A patch that mixes hydrophobic side chains with aspartates and exposed backbone poses a chemical problem: a binder has to cover the greasy parts without stranding polar groups away from water. Our target, a glyoxalase/bleomycin resistance protein/dioxygenase superfamily protein from Roseobacteraceae, presents such a patch to a 126-residue nanobody.

Target sequence: MSLSHLSLLAILVPDYDAGIAFFCDMLGFDLLENTDMGAGKRWVRVAPKGAQTEFLLARAVGDQAQAIGAQGGGRVWLFLRSDDFDADYTALKAKGVHFEESPRDEPYCKVVVFRDPFGNRWDLLGPAKL

Starting nanobody: AVQLQASGGGFVQPGGSLRLSCAASGFPVILFVMGWFRQAPGKEREFVSAINNINGKTYYADSVKGRFTISRDNSKNTVYLQMNSLRAEDTATYYCARLKTMVGGNILSESEYAVWGQGTQVTVSS

Backbone model:
């Protein structure tokens, strides 16, 4: 087998610029590409610096609108590692990110669930413990 | 710093129009519910209008419905309130505000808003 890595995961958004604002302005990801493909379609890639796997921001059209925020079926399906959990939690909360709970200090790492403005549920994960 | 700056108030005759602006800095308005409230002297601050910038949905108090229009310009990070057919009872200090979090709550309640602009005075008088 010569499969190497997951290249892109598509996140449905209602608006490309709302997606860019959240991932880049709020989460601090890099905007890697924002190419006009015509007919209202754009190729928008975002990722944390140095990440191997990227997000494709895909504007939902037609029936896809019902899937915005529902790609995980109501479960946490997005997992974001932080190198400094307390600092990142405090900064994101100050920016208006909605946290569904107070942080938990689990045996494996610190964790807290947040909801993005599109309705997806995320784990923010601190550094792995031992 | 997170700030809101309301402007565009003034004196106008009944039946006239004004356009209020709310310029945001330190956060992108496209991710939040933005609202307008007003307070007349001796009265409680009351809800006027709100916009959820992600889905474009707009909300209006019954007293302004059909006369006021909330809108946005995301390239300027600004929300507007177009006020038409103004009446003496619209005289108040108008405040813009941002909802506490990106996930909405009761958008009619001022307690759900965390970031407030300085007021701008609207006076409707003959």
């Amino acid at each position: 087998m010569s499969l190497s890595h997951l290249s892109l995961l598509a996140i449905l958004v209602p608006d490309y610029d709302a997606g860019i604002a959240f991932f880049c302005d709020m989460l601090g990801f890099d905007l890697l590409e924002n190419t006009d493909m015509g007919a209202g379609k754009r190729w928008v890639r975002v990722a944390p610096k140095g990440a191997q796997t990227e997000f494709l921001l895909a504007r939902a059209v037609g029936d896809q609108a019902q899937a915005i925020g529902a790609q995980g079926g109501g479960r946490v399906w997005l997992f974001l590692r932080s190198d400094d959990f307390d600092a990142d939690y405090t900064a994101l909360k100050a920016k208006g990110v909605h946290f569904e709970e107070s942080p938990r200090d689990e045996p494996y790492c610190k964790v807290v669930v947040f909801r993005d403005p599109f309705g997806n549920r995320w784990d923010l994960l601190g550094p792995a413990k031992l | 710093a997170v700030q809101l700056q309301a402007s565009g108030g003034g004196f106008v005759q009944p039946g006239g129009s004004l356009r209020l602006s709310c310029a945001a800095s330190g956060f992108p308005v496209i991710l939040f519910v933005m609202g307008w409230f007003r307070q007349a002297p001796g009265k409680e601050r009351e809800f006027v209008s709100a916009i959820n910038n992600i889905n474009g949905k707009t909300y209006y108090a019954d007293s302004v419905k059909g006369r006021f229009t909330i809108s946005r310009d995301n390239s300027k990070n600004t929300v507007y309130l177009q006020m038409n057919s103004l009446r003496a009872e619209d005289t108040a200090t108008y405040y813009c505000a941002r909802l506490k979090t990106m996930v909405g709550g009761n958008i009619l309640s001022e307690s759900e808003y965390a970031v407030w602009g300085q007021g701008t005075q609207v006076t409707v008088s003959s």

All structures here are computed, and the outcomes are judged from those modelled interfaces rather than measured. Numbering is sequential along each chain, not by an antibody scheme.

Initially, the binder's CDR1 lies mainly against target helix residues between D17 and M26, CDR2 meets target P14 and P117, and CDR3 runs alongside target G96 to H98. Each mutant is compared with the parent, the best design so far.

The first mutant, P28K with L31V in CDR1, is predicted to be a far worse binder than the parent. Both positions lose target M26, although the lysine reaches target D25. Uncovering that methionine is a plausible cost, but we cannot divide the blame between the swaps.

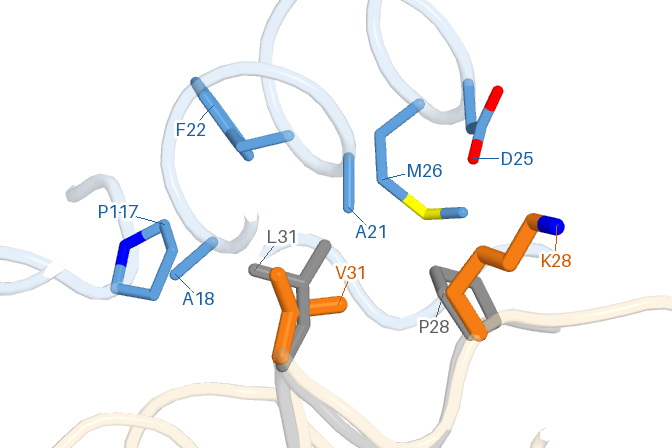
P28K and L31V beside target A18, A21, F22, D25 and M26, with old side chains gray, new ones orange and target residues blue. Dashes in these pictures mark polar contacts in a single prediction; a bond that most other predictions lack is treated as absent in the text.

Next comes the binder carrying R98Y and T101S in CDR3, which falls far below the parent in predicted binding. In the parent, R98 grazes target K95 and G96, while T101 rests on target H98. The mutant cannot be placed reliably, so no new contacts explain the loss.

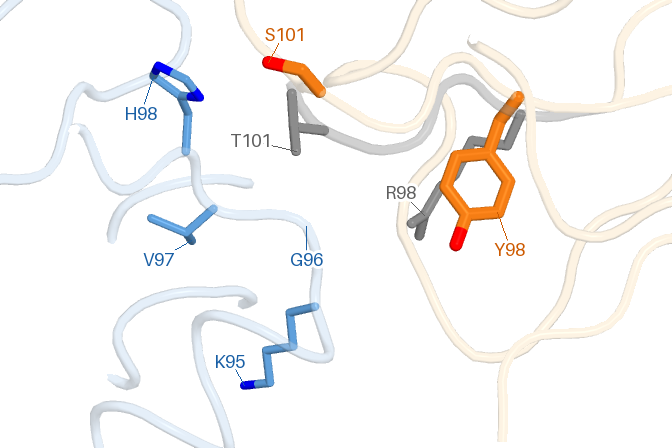
R98Y and T101S near target K95, G96, V97 and H98.

As I read the prediction, I54M in CDR2 is a gain for binding. Isoleucine touches target P14 and P117, whereas methionine keeps P14 and trades P117 for A18 and F118. The flexible side chain may settle better across this nonpolar patch. This mutant becomes the parent.

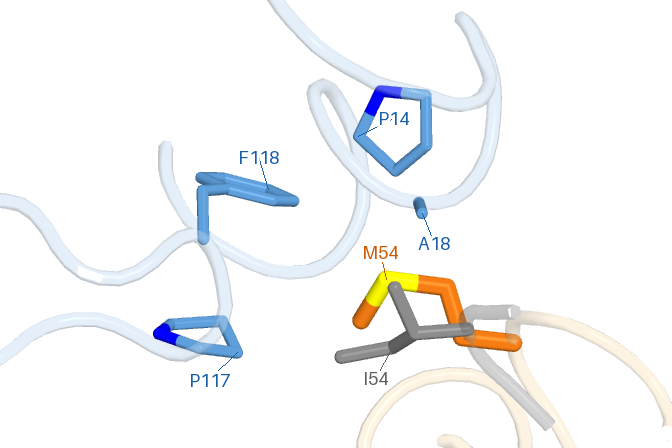
I54M among target P14, A18, P117 and F118.

The mutant with I30Y and F32W in CDR1 is expected to bind far less tightly than the parent. Binder I30 lies against target D17 and A18, and binder F32 against target M26 and G96. Larger rings may not fit, but without a dependable model of the complex, that remains a guess.

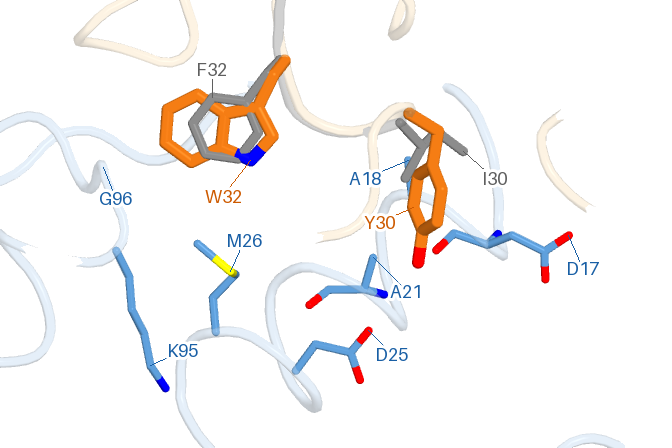
I30Y and F32W laid onto the parent's pose, near target D17, A18, M26 and G96.

Were the binder to take on P28Y, the predicted result would be a large loss of binding. Tyrosine keeps target A21 and hydrogen bonds to D25 but leaves M26, and binder I30 loses target D17. The new bond apparently cannot replace proline's fit, or perhaps its restraint on the loop.

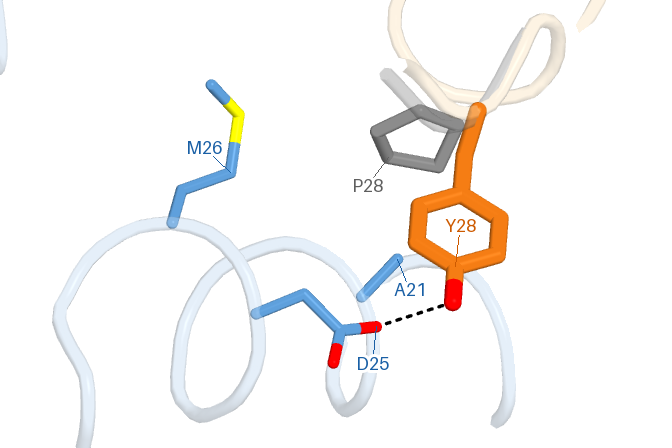
P28Y beside target A21, D25 and M26.

The mutant pairing P28Y with V103Y in CDR3 is predicted to be about as good a binder as the parent. Binder Y28 again exchanges target M26 for D25. Binder Y103 retains valine's contacts with target H98 and R115, reaches G119 and hydrogen bonds to R115. Since P28Y alone is so costly in this same parent, V103Y appears to compensate. Neither swap is carried forward.

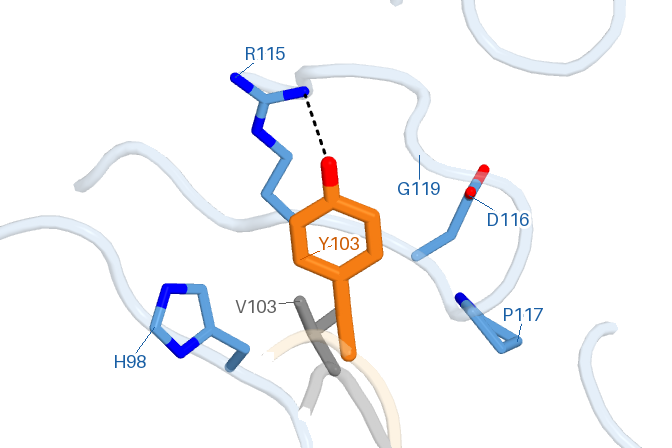
V103Y near target H98, R115 and G119.

Now consider the binder carrying T101S and V103I, which underperforms the parent in modelled binding. Serine only brushes target G96 and H98, where threonine sits against H98. Isoleucine meets the same target residues as valine, H98 and R115. The missing threonine methyl may matter, though the swaps are not separated.

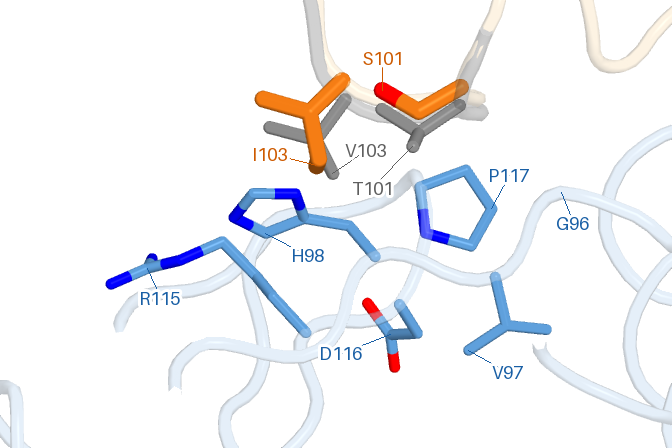
T101S and V103I near target G96, H98 and R115.

I read P28T with K100T as a large predicted loss for binding. Binder T28 keeps target A21 and hydrogen bonds to D25 but gives up M26. Position 100 in CDR3 only skims target G96 with either side chain. Suspicion therefore falls on replacing the proline, though this pair cannot prove it.

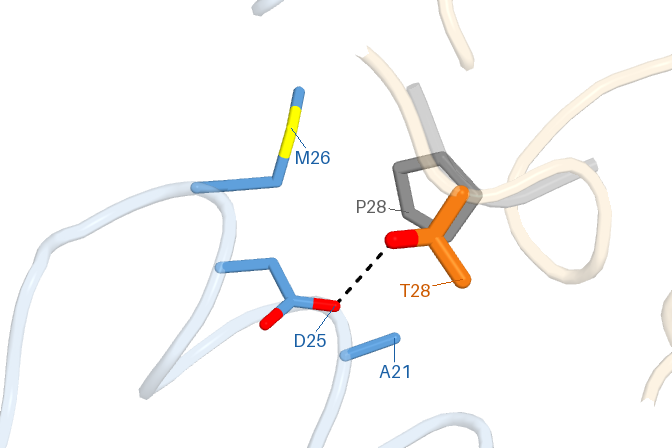
P28T beside target A21, D25 and M26.

Taken together, N53R and M102T may well tighten binding, the prediction says. In CDR2, N53 has no steady partner, but arginine hydrogen bonds to the backbone of target P117. In CDR3, threonine sheds methionine's contacts with target F22, M26 and V97, while keeping P117 and the backbone-to-backbone hydrogen bond with G96. Binder R98 also gains a hydrogen bond to the backbone of target K95. These polar bonds may outweigh the lost packing, although neither swap can be credited alone. Both pass into the new parent.

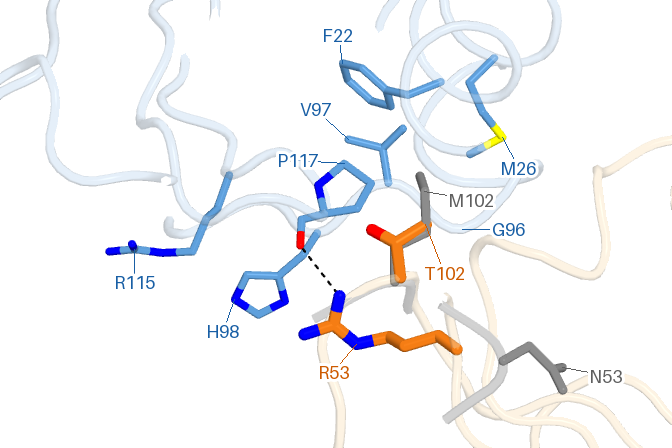
N53R and M102T near target F22, M26, G96, V97 and P117.

Should the binder take on V33S and M54I, predicted binding would improve. Position 33 in CDR1 makes no lasting target contact either way. Binder M54 now touches target A18, P117 and F118, and the restored isoleucine touches P14, A18 and F118, just as methionine does when first introduced. Fitting that patch may matter more than which of the two residues does it, or serine may help indirectly. This mutant becomes the parent.

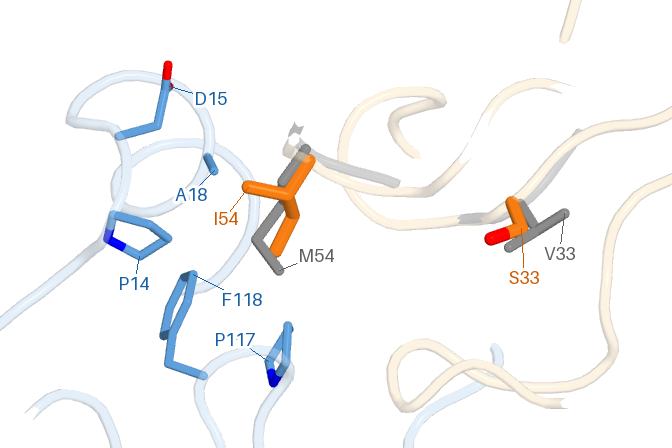
V33S and M54I, with target P14, A18, P117 and F118.

The T101P and T102P mutant is a far worse predicted binder than the parent. Binder position 101 shifts from target H98 to G96, position 102 moves onto target H98, and binder V103 loses target R115. The backbone hydrogen bond to target G96 disappears. Proline lacks an amide hydrogen and restricts the backbone, so the pair probably pulls CDR3 out of register.

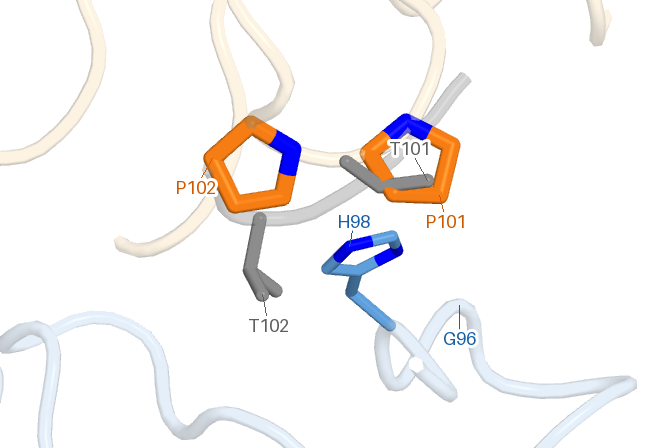
T101P and T102P near target G96 and H98, with the parent laid onto the new pose.

The binder carrying L108V in CDR3 roughly matches the parent in computed binding. Neither side chain engages the target steadily, which fits the lack of effect. The parent keeps leucine.

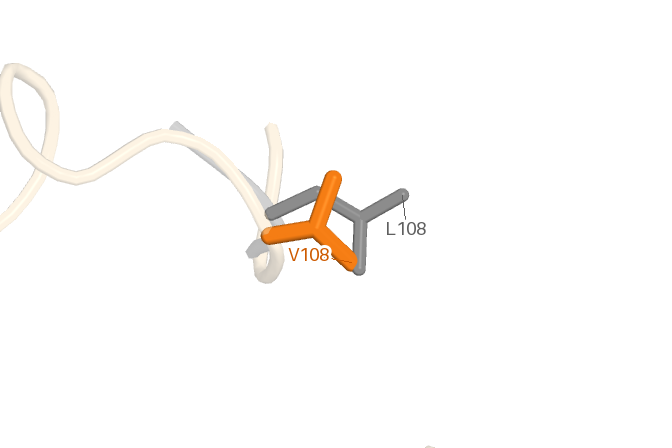
L108V, with no target residue close enough to be drawn.

To judge by the prediction, L31A with T101V is a large loss for binding. The parent's L31 nestles among target A18, A21, F22, M26 and P117, while its T101 meets target H98. Alanine would presumably leave the leucine's space underfilled, but the mutant has no trustworthy placement and valine may contribute.

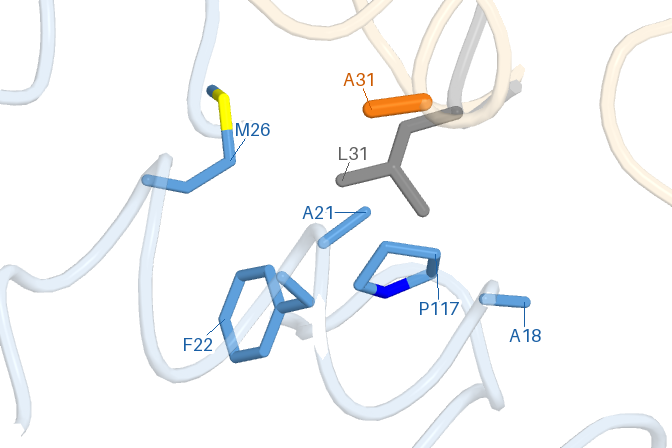
L31A among target A18, A21, F22, M26 and P117.

Taken alone, L31Q is expected to leave the binder holding far less tightly than the parent. Again no reliable complex emerges. Glutamine is near leucine in size, so the likely difficulty is burying a polar amide in the target's hydrophobic cluster.

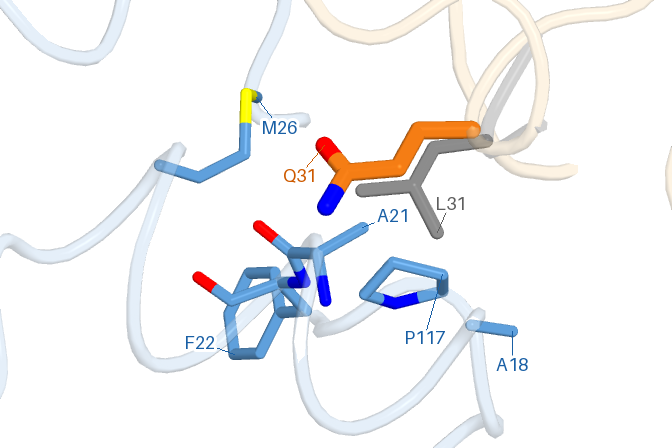
L31Q laid onto the parent's pose, among target A18, A21, F22, M26 and P117.

Were the binder to adopt I30R, the modelled result would be a large loss of binding. Arginine keeps target A18 and forms a salt bridge with D15, but leaves D17. Meanwhile binder I54 loses target A18 and F118. The charge pair seems to come at the expense of neighbouring packing, and the parent stays.

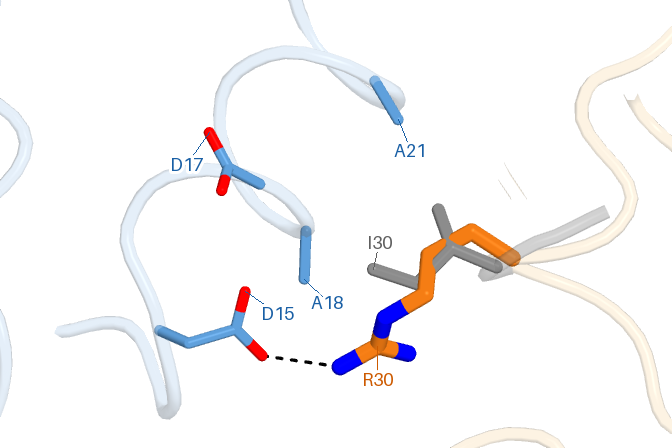
I30R near target D15, D17, A18 and A21.

The best design overall carries V33S, N53R and M102T, with position 54 back at isoleucine, and is predicted to bind far better than the start, through a confidently modelled interface.

Final nanobody: AVQLQASGGGFVQPGGSLRLSCAASGFPVILFSMGWFRQAPGKEREFVSAINRINGKTYYADSVKGRFTISRDNSKNTVYLQMNSLRAEDTATYYCARLKTTVGGNILSESEYAVWGQGTQVTVSS

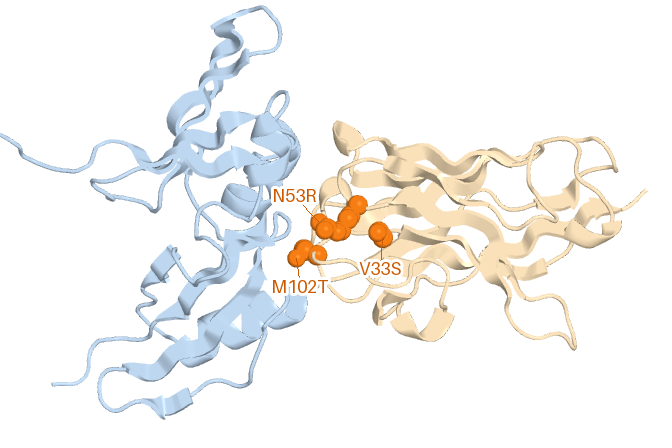
The final complex, with the target pale blue, the binder pale orange and side chains that differ from the start as orange spheres.

What does this target want from a binder? The predictions favor a nonpolar CDR1: leucine at 31 in the cluster around target F22, proline at 28 against target A21 and M26, isoleucine at 30 over target D17 and A18, and phenylalanine at 32 beside target M26 and G96. Binder position 54 suits isoleucine or methionine that reaches target P14, A18 and F118.

Around that core, they favor hydrogen bonds to the target's backbone, from binder R53 to P117, from binder R98 to K95, and from the main chain of binder T102 to G96. Binder T101 and V103 cover target H98, and tyrosine at 103 is promising, though untested alone.

They disfavor replacing binder P28 or making L31 polar. In paired swaps, they also disfavor a smaller residue at 31, bulkier rings at 30 and 32, and prolines at 101 and 102. Be wary of reaching for target D15 or D25: each mutant that gains a polar bond to one of these aspartates loses existing packing and is predicted to bind far worse.